Designing a minibinder against a Rap1a immunity protein domain

How can a small helical protein cover a surface where oily and aromatic side chains lie among charged groups and exposed backbone? Burying nonpolar surface generally pays, while taking water away from a polar group has a cost unless a new partner replaces it. Our target, a Rap1a immunity protein domain-containing protein from Enterobacteriaceae, poses this problem across its helices and neighboring loops.

Target sequence: MIRFTAMAITALISFGAHADYYGGEDLAKWSDALMRAKANTAVETDYADIGKLRGLAIGVHDIFEGTLVCSPDNATNGQIVDTVVVYVRNHPEKRTENASRLAYEALSTAYPCKK

Starting binder, 94 residues: SLQQLFNLLKQLAKLVKEFRDIQEENEKSPEKKKENAAEDAQTRKETIETAVKIKKLMRELKAAGINIDIFEEIFNLAVAKLGGPMAEAVKASS

Folding the sequences together gives this model.
């Protein structure tokens, strides 16, 4: 009886702590939504997914730009998002990774900091 | 504010880079590790302090009903870039 109560409380606490965790499969789903919009075949729920894709890709870029990602000054937000989309679509084997890690891999591979 | 959270996350990204650079140097030789000991300790301290500030601000923004899911994902990414023991130290911090 305490086990059922503890499991329910633990599940709620765990769910709340991880409510917004995203995987590479989520990133792939959001990328598909963007591709539908570009093909003028988007459905209404696709625009929320596109927003998540843009927020994650642009957020990862902007947070790490100048330290771990070094994009050219004229890189556009569209190019940043497209870089992530191409990467996730070309790397289905990596879709078990965390979404933000995968976006970071895409951006740091395309825009390495060196020199 | 969301701007403050963004700025703290940029600060964390900088500290993550510094931390990783120091660890890379330390792996080259025991002499490098000894030379870097003070900087390593300071970078670790600042990283934990910054992460604590971020956690506090995220709790406040969540309590205010502001959706910060993407920022929390980026925080978790930055913490993961620190590597095992340091990432665990940040997670255990309040």
């Amino acid at each position: 009886m305490i086990r059922f109560t503890a499991m329910a409380i633990t599940a709620l606490i765990s769910f709340g702590a991880h409510a917004d965790y995203y995987g590479g499969e989520d990133l792939a789903k959001w990328s598909d939504a963007l591709m539908r919009a570009k093909a003028n075949t988007a459905v209404e729920t696709d625009y929320a997914d596109i927003g998540k894709l843009r927020g994650l890709a642009i957020g990862v870029h902007d947070i790490f730009e100048g330290t771990l990602v070094c994009s050219p000054d004229n890189a556009t937000n569209g190019q940043i998002v497209d870089t992530v989309v191409v990467y996730v679509r070309n790397h289905p084997e990596k879709r078990t990774e965390n979404a933000s890690r995968l976006a970071y891999e895409a951006l740091s591979t395309a825009y390495p900091c060196k020199k | 504010s969301l701007q403050q959270l963004f700025n703290l996350l940029k600060q964390l990204a900088k500290l993550v880079k510094e931390f990783r650079d120091i660890q890379e140097e330390n792996e080259k030789s025991p002499e490098k590790k000894k030379e870097n000991a003070a900087e390593d300790a300071q970078t670790r301290k600042e990283t934990i302090e910054t992460a604590v500030k971020i956690k506090k601000l995220m709790r406040e923004l969540k309590a205010a009903g502001i959706n910060i899911d993407i920022f929390e994902e980026i925080f978790n990414l930055a913490v993961a870039k620190l590597g095992g023991p340091m990432a665990e130290a940040v997670k255990a911090s309040s």

Every structure and outcome here is computed, and none has been confirmed by experiment. Substitutions are always in the binder, and each mutant is compared with the reference, meaning the best design so far.

1. Problem: In helix 1 of the binder, Phe6 rests against target Asp62 and Ile63, and Ala13 against target Ile63 and Phe64. Would a mutant with F6W and A13N outcompete the starting design? Solution: No, it is predicted to lose badly. Neither new residue can be placed reliably on the target. A larger ring may crowd the interface, or an amide may suit the oily patch poorly, but the effects cannot be separated.

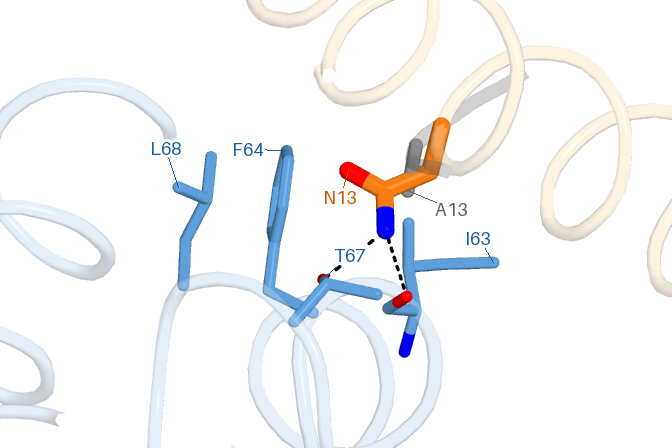
A13N near target Ile63, Phe64, Thr67 and Leu68, with the old side chain gray, the new one orange and the target's residues blue. These views use one predicted model apiece and draw its polar contacts as dashes; the description keeps to bonds found in a majority of the models.

2. Problem: Glu73, in helix 3, touches target Tyr21 and hydrogen bonds to the target's Asn98, Ser100 and Tyr22 backbone. Choose one label for E73D: beneficial, detrimental or neutral. Solution: Beneficial in the prediction, so E73D is carried forward. Asp73 bonds to the backbone of both Tyr21 and Tyr22, while binder Asp69 and Glu72 gain contact with target Tyr21. The shorter acid probably fits this loop well enough to offset the nearby negative charge of target Asp20.

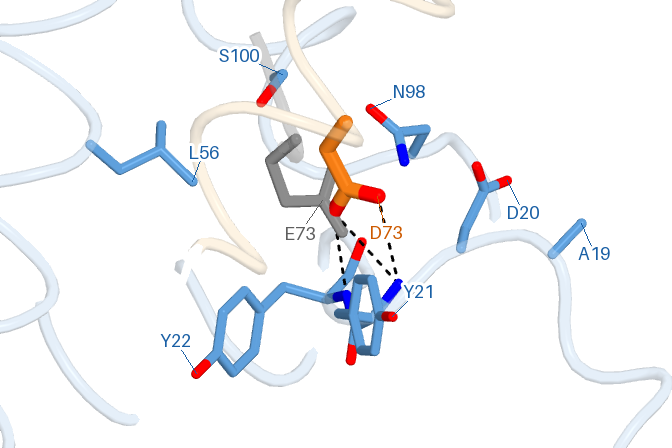
E73D among target Asp20, Tyr21, Tyr22, Asn98 and Ser100.

3. Problem: Lys10, in helix 1, lies against target Ile63 and hydrogen bonds to the backbone of target Asp62. True or false: K10W would boost affinity. Solution: False; predicted affinity falls steeply. No dependable placement emerges for Trp10, so any explanation is tentative. A rigid indole may be unable to copy lysine's combination of a slender stem and a mobile, hydrogen-bonding tip.

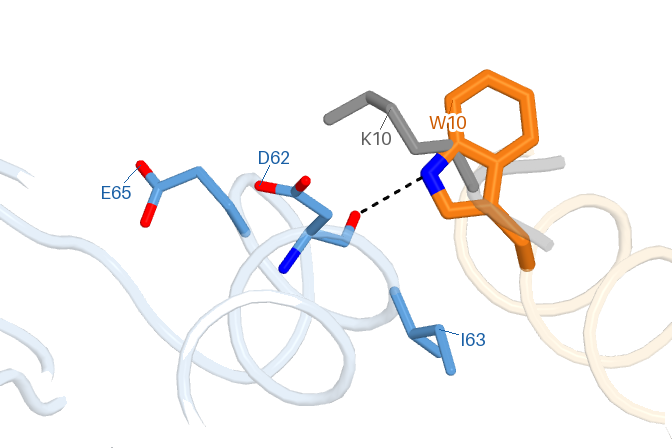
K10W beside target Asp62, Ile63 and Glu65.

4. Problem: Binder Asp21, in helix 1, has no lasting contact with the target. Would the D21E mutant outcompete the reference? Solution: Plausibly not; they look evenly matched in the prediction, and Asp21 stays. Glu21 finds no regular partner either. Lengthening a side chain outside the interface while keeping its charge presumably changes little.

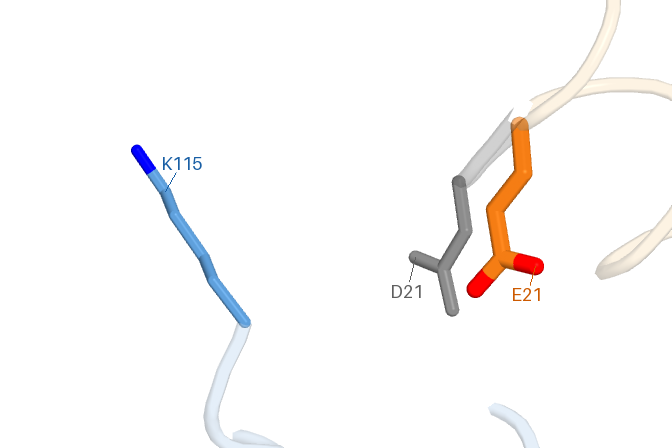
D21E with target Lys115.

5. Problem: Phe71, in helix 3, leans on target Ile63. Is F71L beneficial, detrimental or neutral? Solution: It is computed to be beneficial, and joins E73D in the reference. Leu71 only grazes Ile63, but binder Asn76 gains a hydrogen bond to target Asp20. The smaller side chain may let the helix settle more favorably, a reminder to look beyond the substituted residue's own contacts.

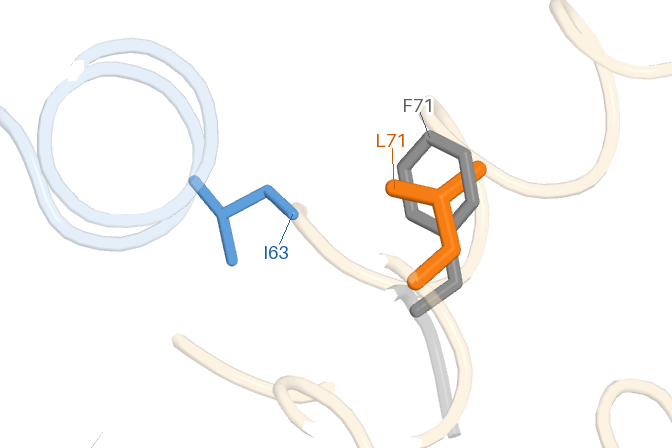
F71L next to target Ile63.

6. Problem: Lys14, in helix 1, touches target Thr67. True or false: K14Y would strengthen binding. Solution: False; modelled binding is far weaker. Tyr14 still touches Thr67, although the bond from binder Asn76 to target Asp20 disappears. The local contacts do not explain so large a decline.

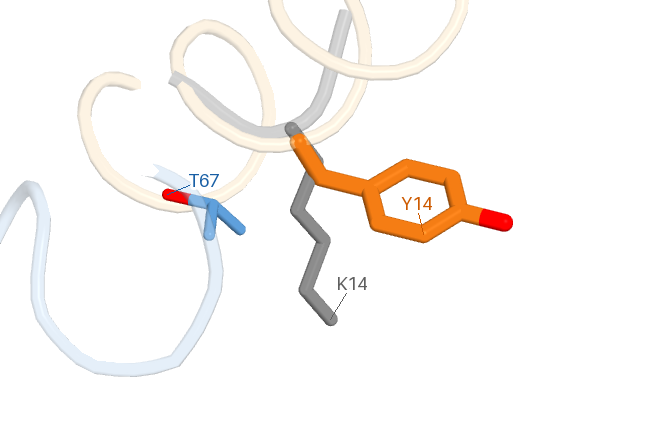
K14Y beside target Thr67.

7. Problem: Asp69, in helix 3, sits against target Tyr21 and Tyr22. Would the D69E mutant beat the reference? Solution: Plausibly not; the prediction puts them about level, so Asp69 remains. Glu69 keeps both contacts and adds a hydrogen bond to Tyr22. That bond may only repay the cost of displacing water and restraining a longer side chain.

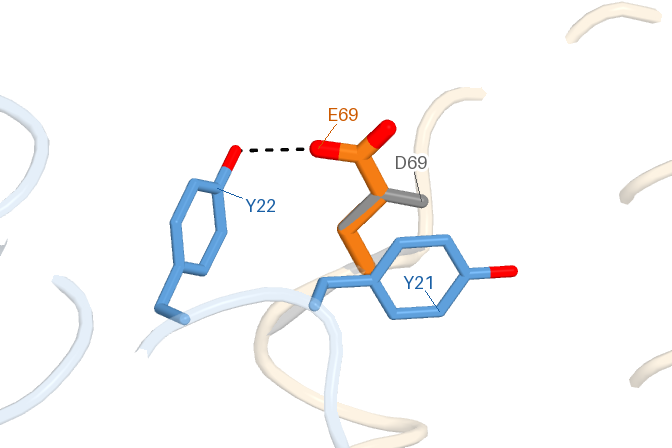
D69E with target Tyr21 and Tyr22.

8. Problem: Consider the same Asp69, against the same target tyrosines. Which label fits D69I: beneficial, detrimental or neutral? Solution: Strongly detrimental, as modelled. Ile69 touches target Asp20 and Tyr21 but leaves Tyr22. Amid other gains and losses, binder Glu72 loses its hydrogen bond to target Tyr21. Since either acid serves here, the position seems to prefer a polar side chain to a branched, oily one.

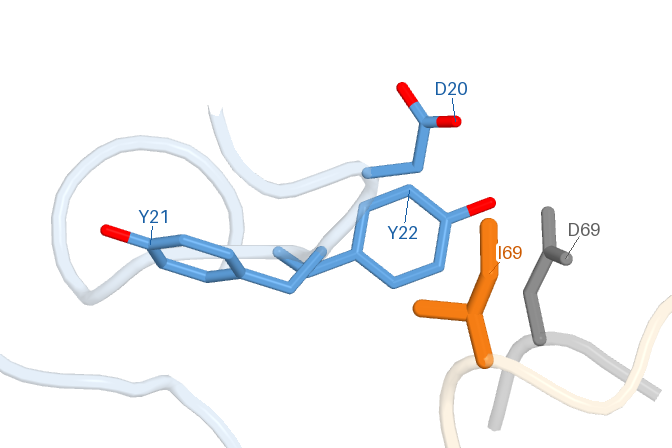
D69I near target Asp20, Tyr21 and Tyr22.

9. Problem: Met58, in helix 2, makes no persistent target contact. True or false: M58Q would raise affinity. Solution: False; expected affinity goes down. Gln58 also stays clear of the target, and binder Asn76 loses its bond to target Asp20. Direct contacts offer no explanation, though methionine may help support the binder's own fold.

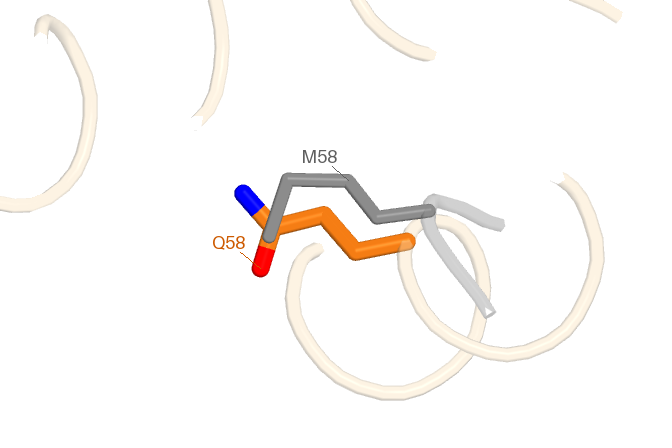
M58Q, with no target residue near enough to be drawn.

10. Problem: Binder Lys62, also in helix 2, just brushes target Tyr21. Would the K62Q mutant outcompete the reference? Solution: No, the prediction has it losing. Gln62 brushes the same ring, but binder Ile70, Asp73 and Asn76 lose their respective links to target Gly55, Ser100 and Asp20. The positive charge may help position the acid-rich stretch of helix 3.

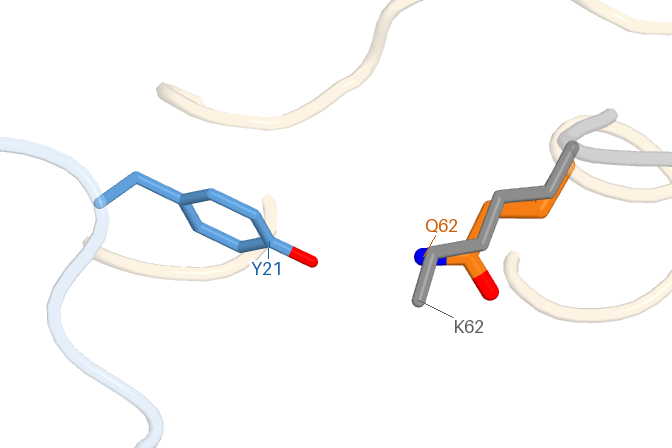
K62Q near target Tyr21.

11. Problem: Phe6 touches target Asp62 and Ile63, while Ile70, in helix 3, nestles among target Tyr22, Lys52, Gly55 and Leu56. Choose a label for F6M with I70F: beneficial, detrimental or neutral. Solution: Detrimental, by a wide computed margin. Met6 retains only Ile63, and Phe70 adds target Trp30 to its neighbors. Binder Lys10 gains a salt bridge to target Asp62, yet binder Asp69 and Asp73 lose contacts. The new ring may displace helix 3, although either substitution could be responsible.

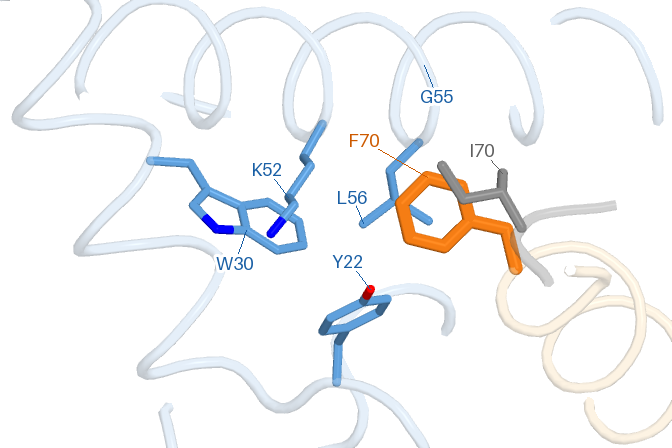
I70F among target Tyr22, Trp30, Lys52, Gly55 and Leu56.

12. Problem: Asn76, in helix 3, hydrogen bonds to target Asp20. True or false: N76D would boost affinity. Solution: False; predicted affinity drops. Asp76 has no stable target partner, and other contacts along the helix shift. The likely reason is that an amide able to donate a hydrogen bond becomes a carboxylate that repels Asp20.

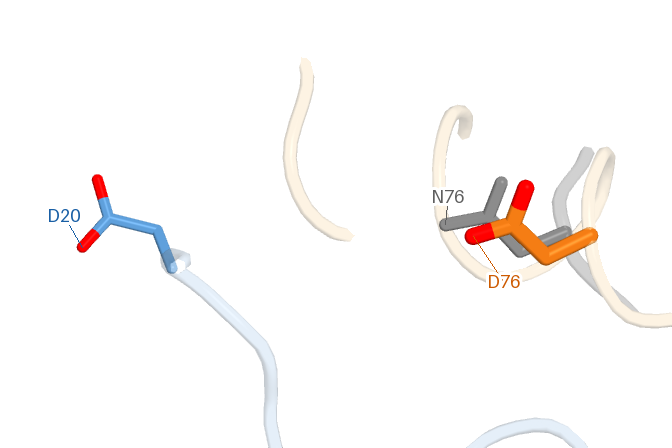
N76D beside target Asp20.

13. Problem: Return to Ile70, lodged among target Tyr22, Lys52, Gly55 and Leu56. Would the I70S mutant win against the reference? Solution: No, it is expected to lose heavily. Ser70 only skims target Tyr22, Leu56 and Ser100. Binder Asp73 and Asn76 lose hydrogen bonds, though the salt bridge from binder Lys10 to target Asp62 appears. Serine is probably too small and polar for the space beside Gly55.

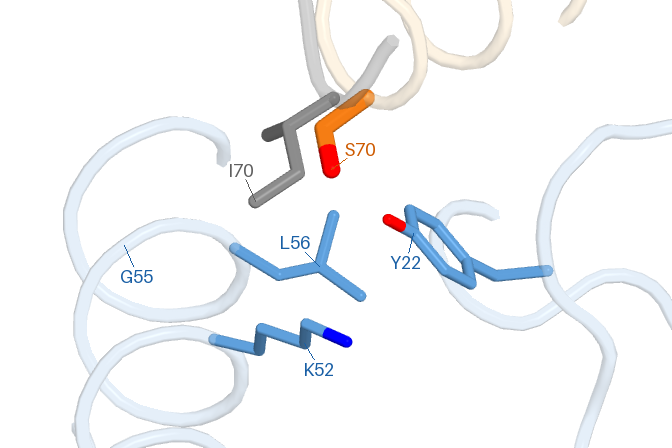
I70S with target Tyr22, Lys52, Gly55 and Leu56.

14. Problem: Ile74, a turn farther along helix 3, covers target Gly59, Val60 and Ile63. Is I74N beneficial, detrimental or neutral? Solution: Severely detrimental in the prediction. Asn74 keeps only Ile63, and binder Ile70 slips off target Gly55 and Leu56. This nonpolar patch presumably offers an amide little in exchange for the water it gives up.

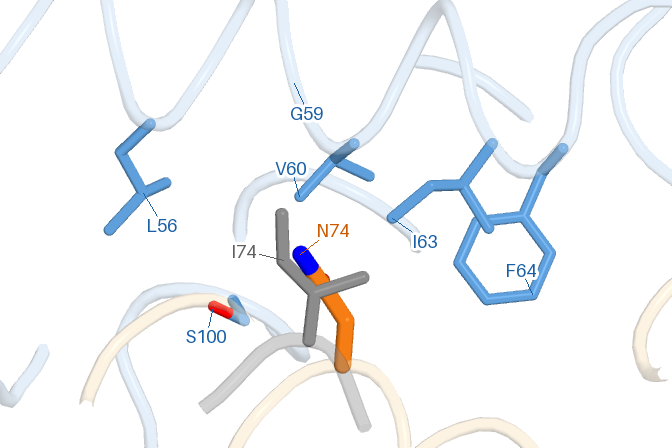
I74N facing target Gly59, Val60, Ile63 and Phe64.

15. Problem: Ser29, in a binder loop, has no regular target contact. Asp73 touches target Asp20 and Tyr21, bonds to the target's Tyr21 and Tyr22 backbone, and uses its own backbone to bond to target Ser100. True or false: S29D with D73Q would improve affinity. Solution: False; computed affinity declines. Asp29 remains unengaged. Gln73 keeps the Tyr22 and Ser100 bonds but trades Tyr21 for target Asn98, and binder Glu72 also leaves Tyr21. A looser hold on that tyrosine may be the cause, though S29D could contribute.

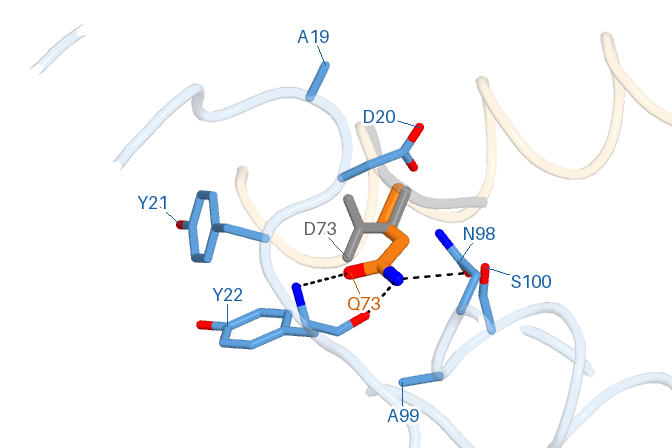
D73Q among target Asp20, Tyr21, Tyr22, Asn98 and Ser100.

16. Problem: Leu77, in helix 3, fits against target Phe64, Ser100, Arg101 and Tyr104. Would the L77Q mutant outcompete the reference? Solution: No, it is modelled as falling far behind. Gln77 hydrogen bonds to target Asn98 and stays beside Ser100 and Arg101, but leaves both aromatic rings. The new polar bond apparently cannot replace that hydrophobic packing.

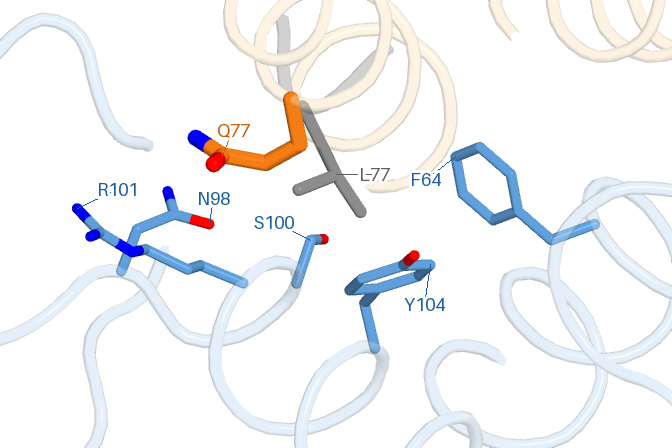
L77Q near target Phe64, Asn98, Ser100, Arg101 and Tyr104.

17. Problem: Glu72, in helix 3, touches and hydrogen bonds to target Tyr21. Pick a label for E72M: beneficial, detrimental or neutral. Solution: Detrimental, with a large predicted loss. Met72 hardly reaches Tyr21, and binder Asp69, Ile70 and Asp73 all lose contacts. A long nonpolar side chain here may unsettle the way this part of the helix meets the target.

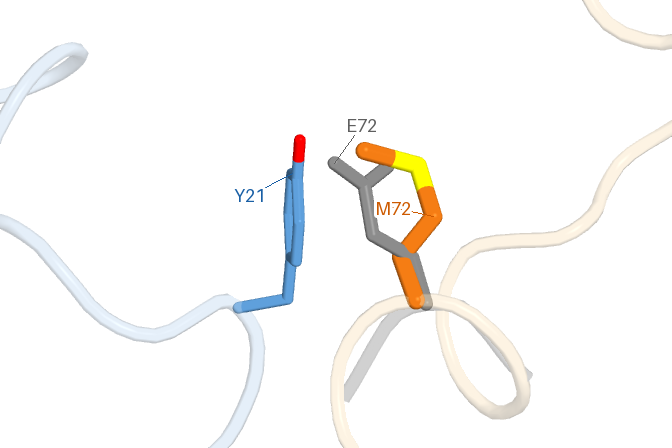
E72M beside target Tyr21.

18. Problem: Asp73 holds the backbone of target Tyr21 and Tyr22 while sitting near the like charge of target Asp20. True or false: D73N would tighten binding. Solution: False; predicted affinity falls sharply. Asn73 merely rests on Tyr21, without the hydrogen bonds, and binder Asp69 loses touch with that residue. The two side chains are nearly the same size, which suggests that a carboxylate's ability to accept backbone hydrogen bonds outweighs the repulsion.

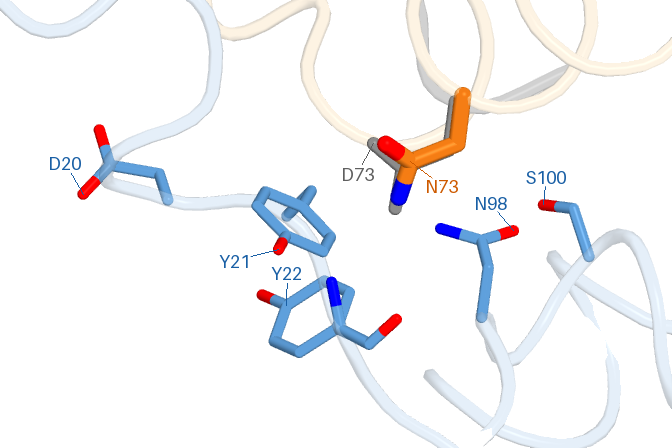
D73N with target Asp20, Tyr21, Tyr22, Asn98 and Ser100.

19. Problem: Glu72 touches and bonds to target Tyr21, while Lys81, farther along helix 3, lies on target Tyr104. Would a mutant with E72S and K81L outcompete the reference? Solution: Yes, it is predicted to, and both substitutions are kept. Ser72 touches Tyr21 without the hydrogen bond, and Leu81 reaches target Phe64 as well as Tyr104. Leucine may cover these rings better, and small, polar serine may be tolerated where methionine is not, but neither substitution can be credited alone.

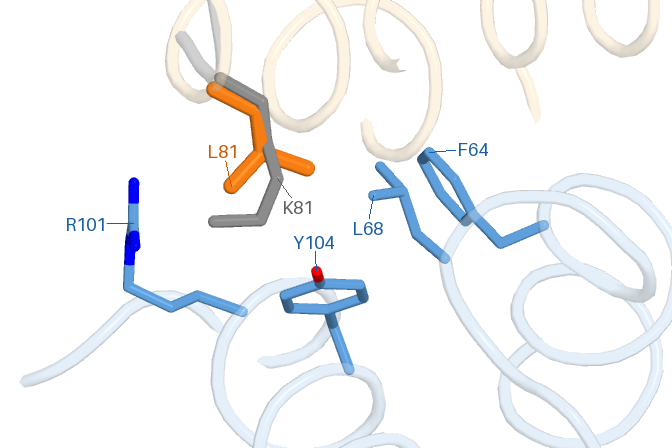
K81L among target Phe64, Leu68, Arg101 and Tyr104.

The best design overall carries E73D, F71L, E72S and K81L. It is predicted to bind far better than the start, and its interface is modelled with confidence.

Final sequence: SLQQLFNLLKQLAKLVKEFRDIQEENEKSPEKKKENAAEDAQTRKETIETAVKIKKLMRELKAAGINIDILSDIFNLAVALLGGPMAEAVKASS

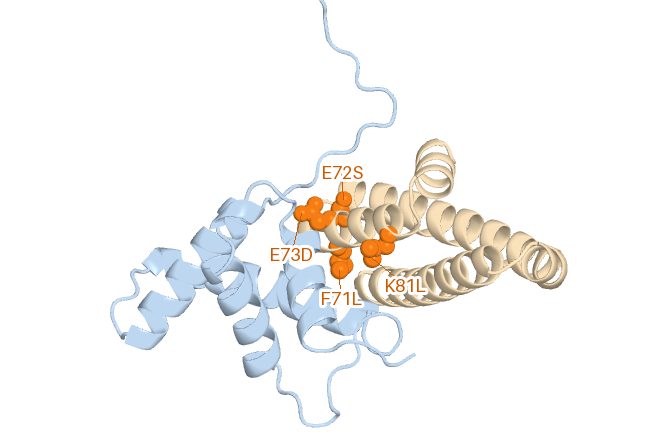
The whole final complex, with the target pale blue, the binder pale orange and the side chains that differ from the start as orange spheres.

What, then, does this target want from a binder? The predictions favor an aliphatic stripe along helix 3: Ile70 against target Tyr22, Gly55 and Leu56, Ile74 over target Gly59, Val60 and Ile63, and Leu77 against target Phe64 and Tyr104. Leu81 extends that stripe in the best design, and leucine is preferred to phenylalanine at binder position 71. Helix 1 covers target Ile63 with Phe6, Leu9, Lys10 and Ala13.

At the target loop from Asp20 to Tyr22, the predictions favor closely matched polar groups on the binder: aspartate at 73 for the backbone, asparagine at 76 for target Asp20 and, in the final complex, His18, and either acid at 69. Position 72 suits glutamate, or serine when accompanied by Leu81.

They argue against polar residues at binder positions 70, 74 and 77, oily ones at 69 and 72, an amide at 73, an acid at 76, and aromatic replacements for Lys10 or Lys14. They also favor keeping binder Met58 and Lys62, which seem to matter despite having little or no contact with the target.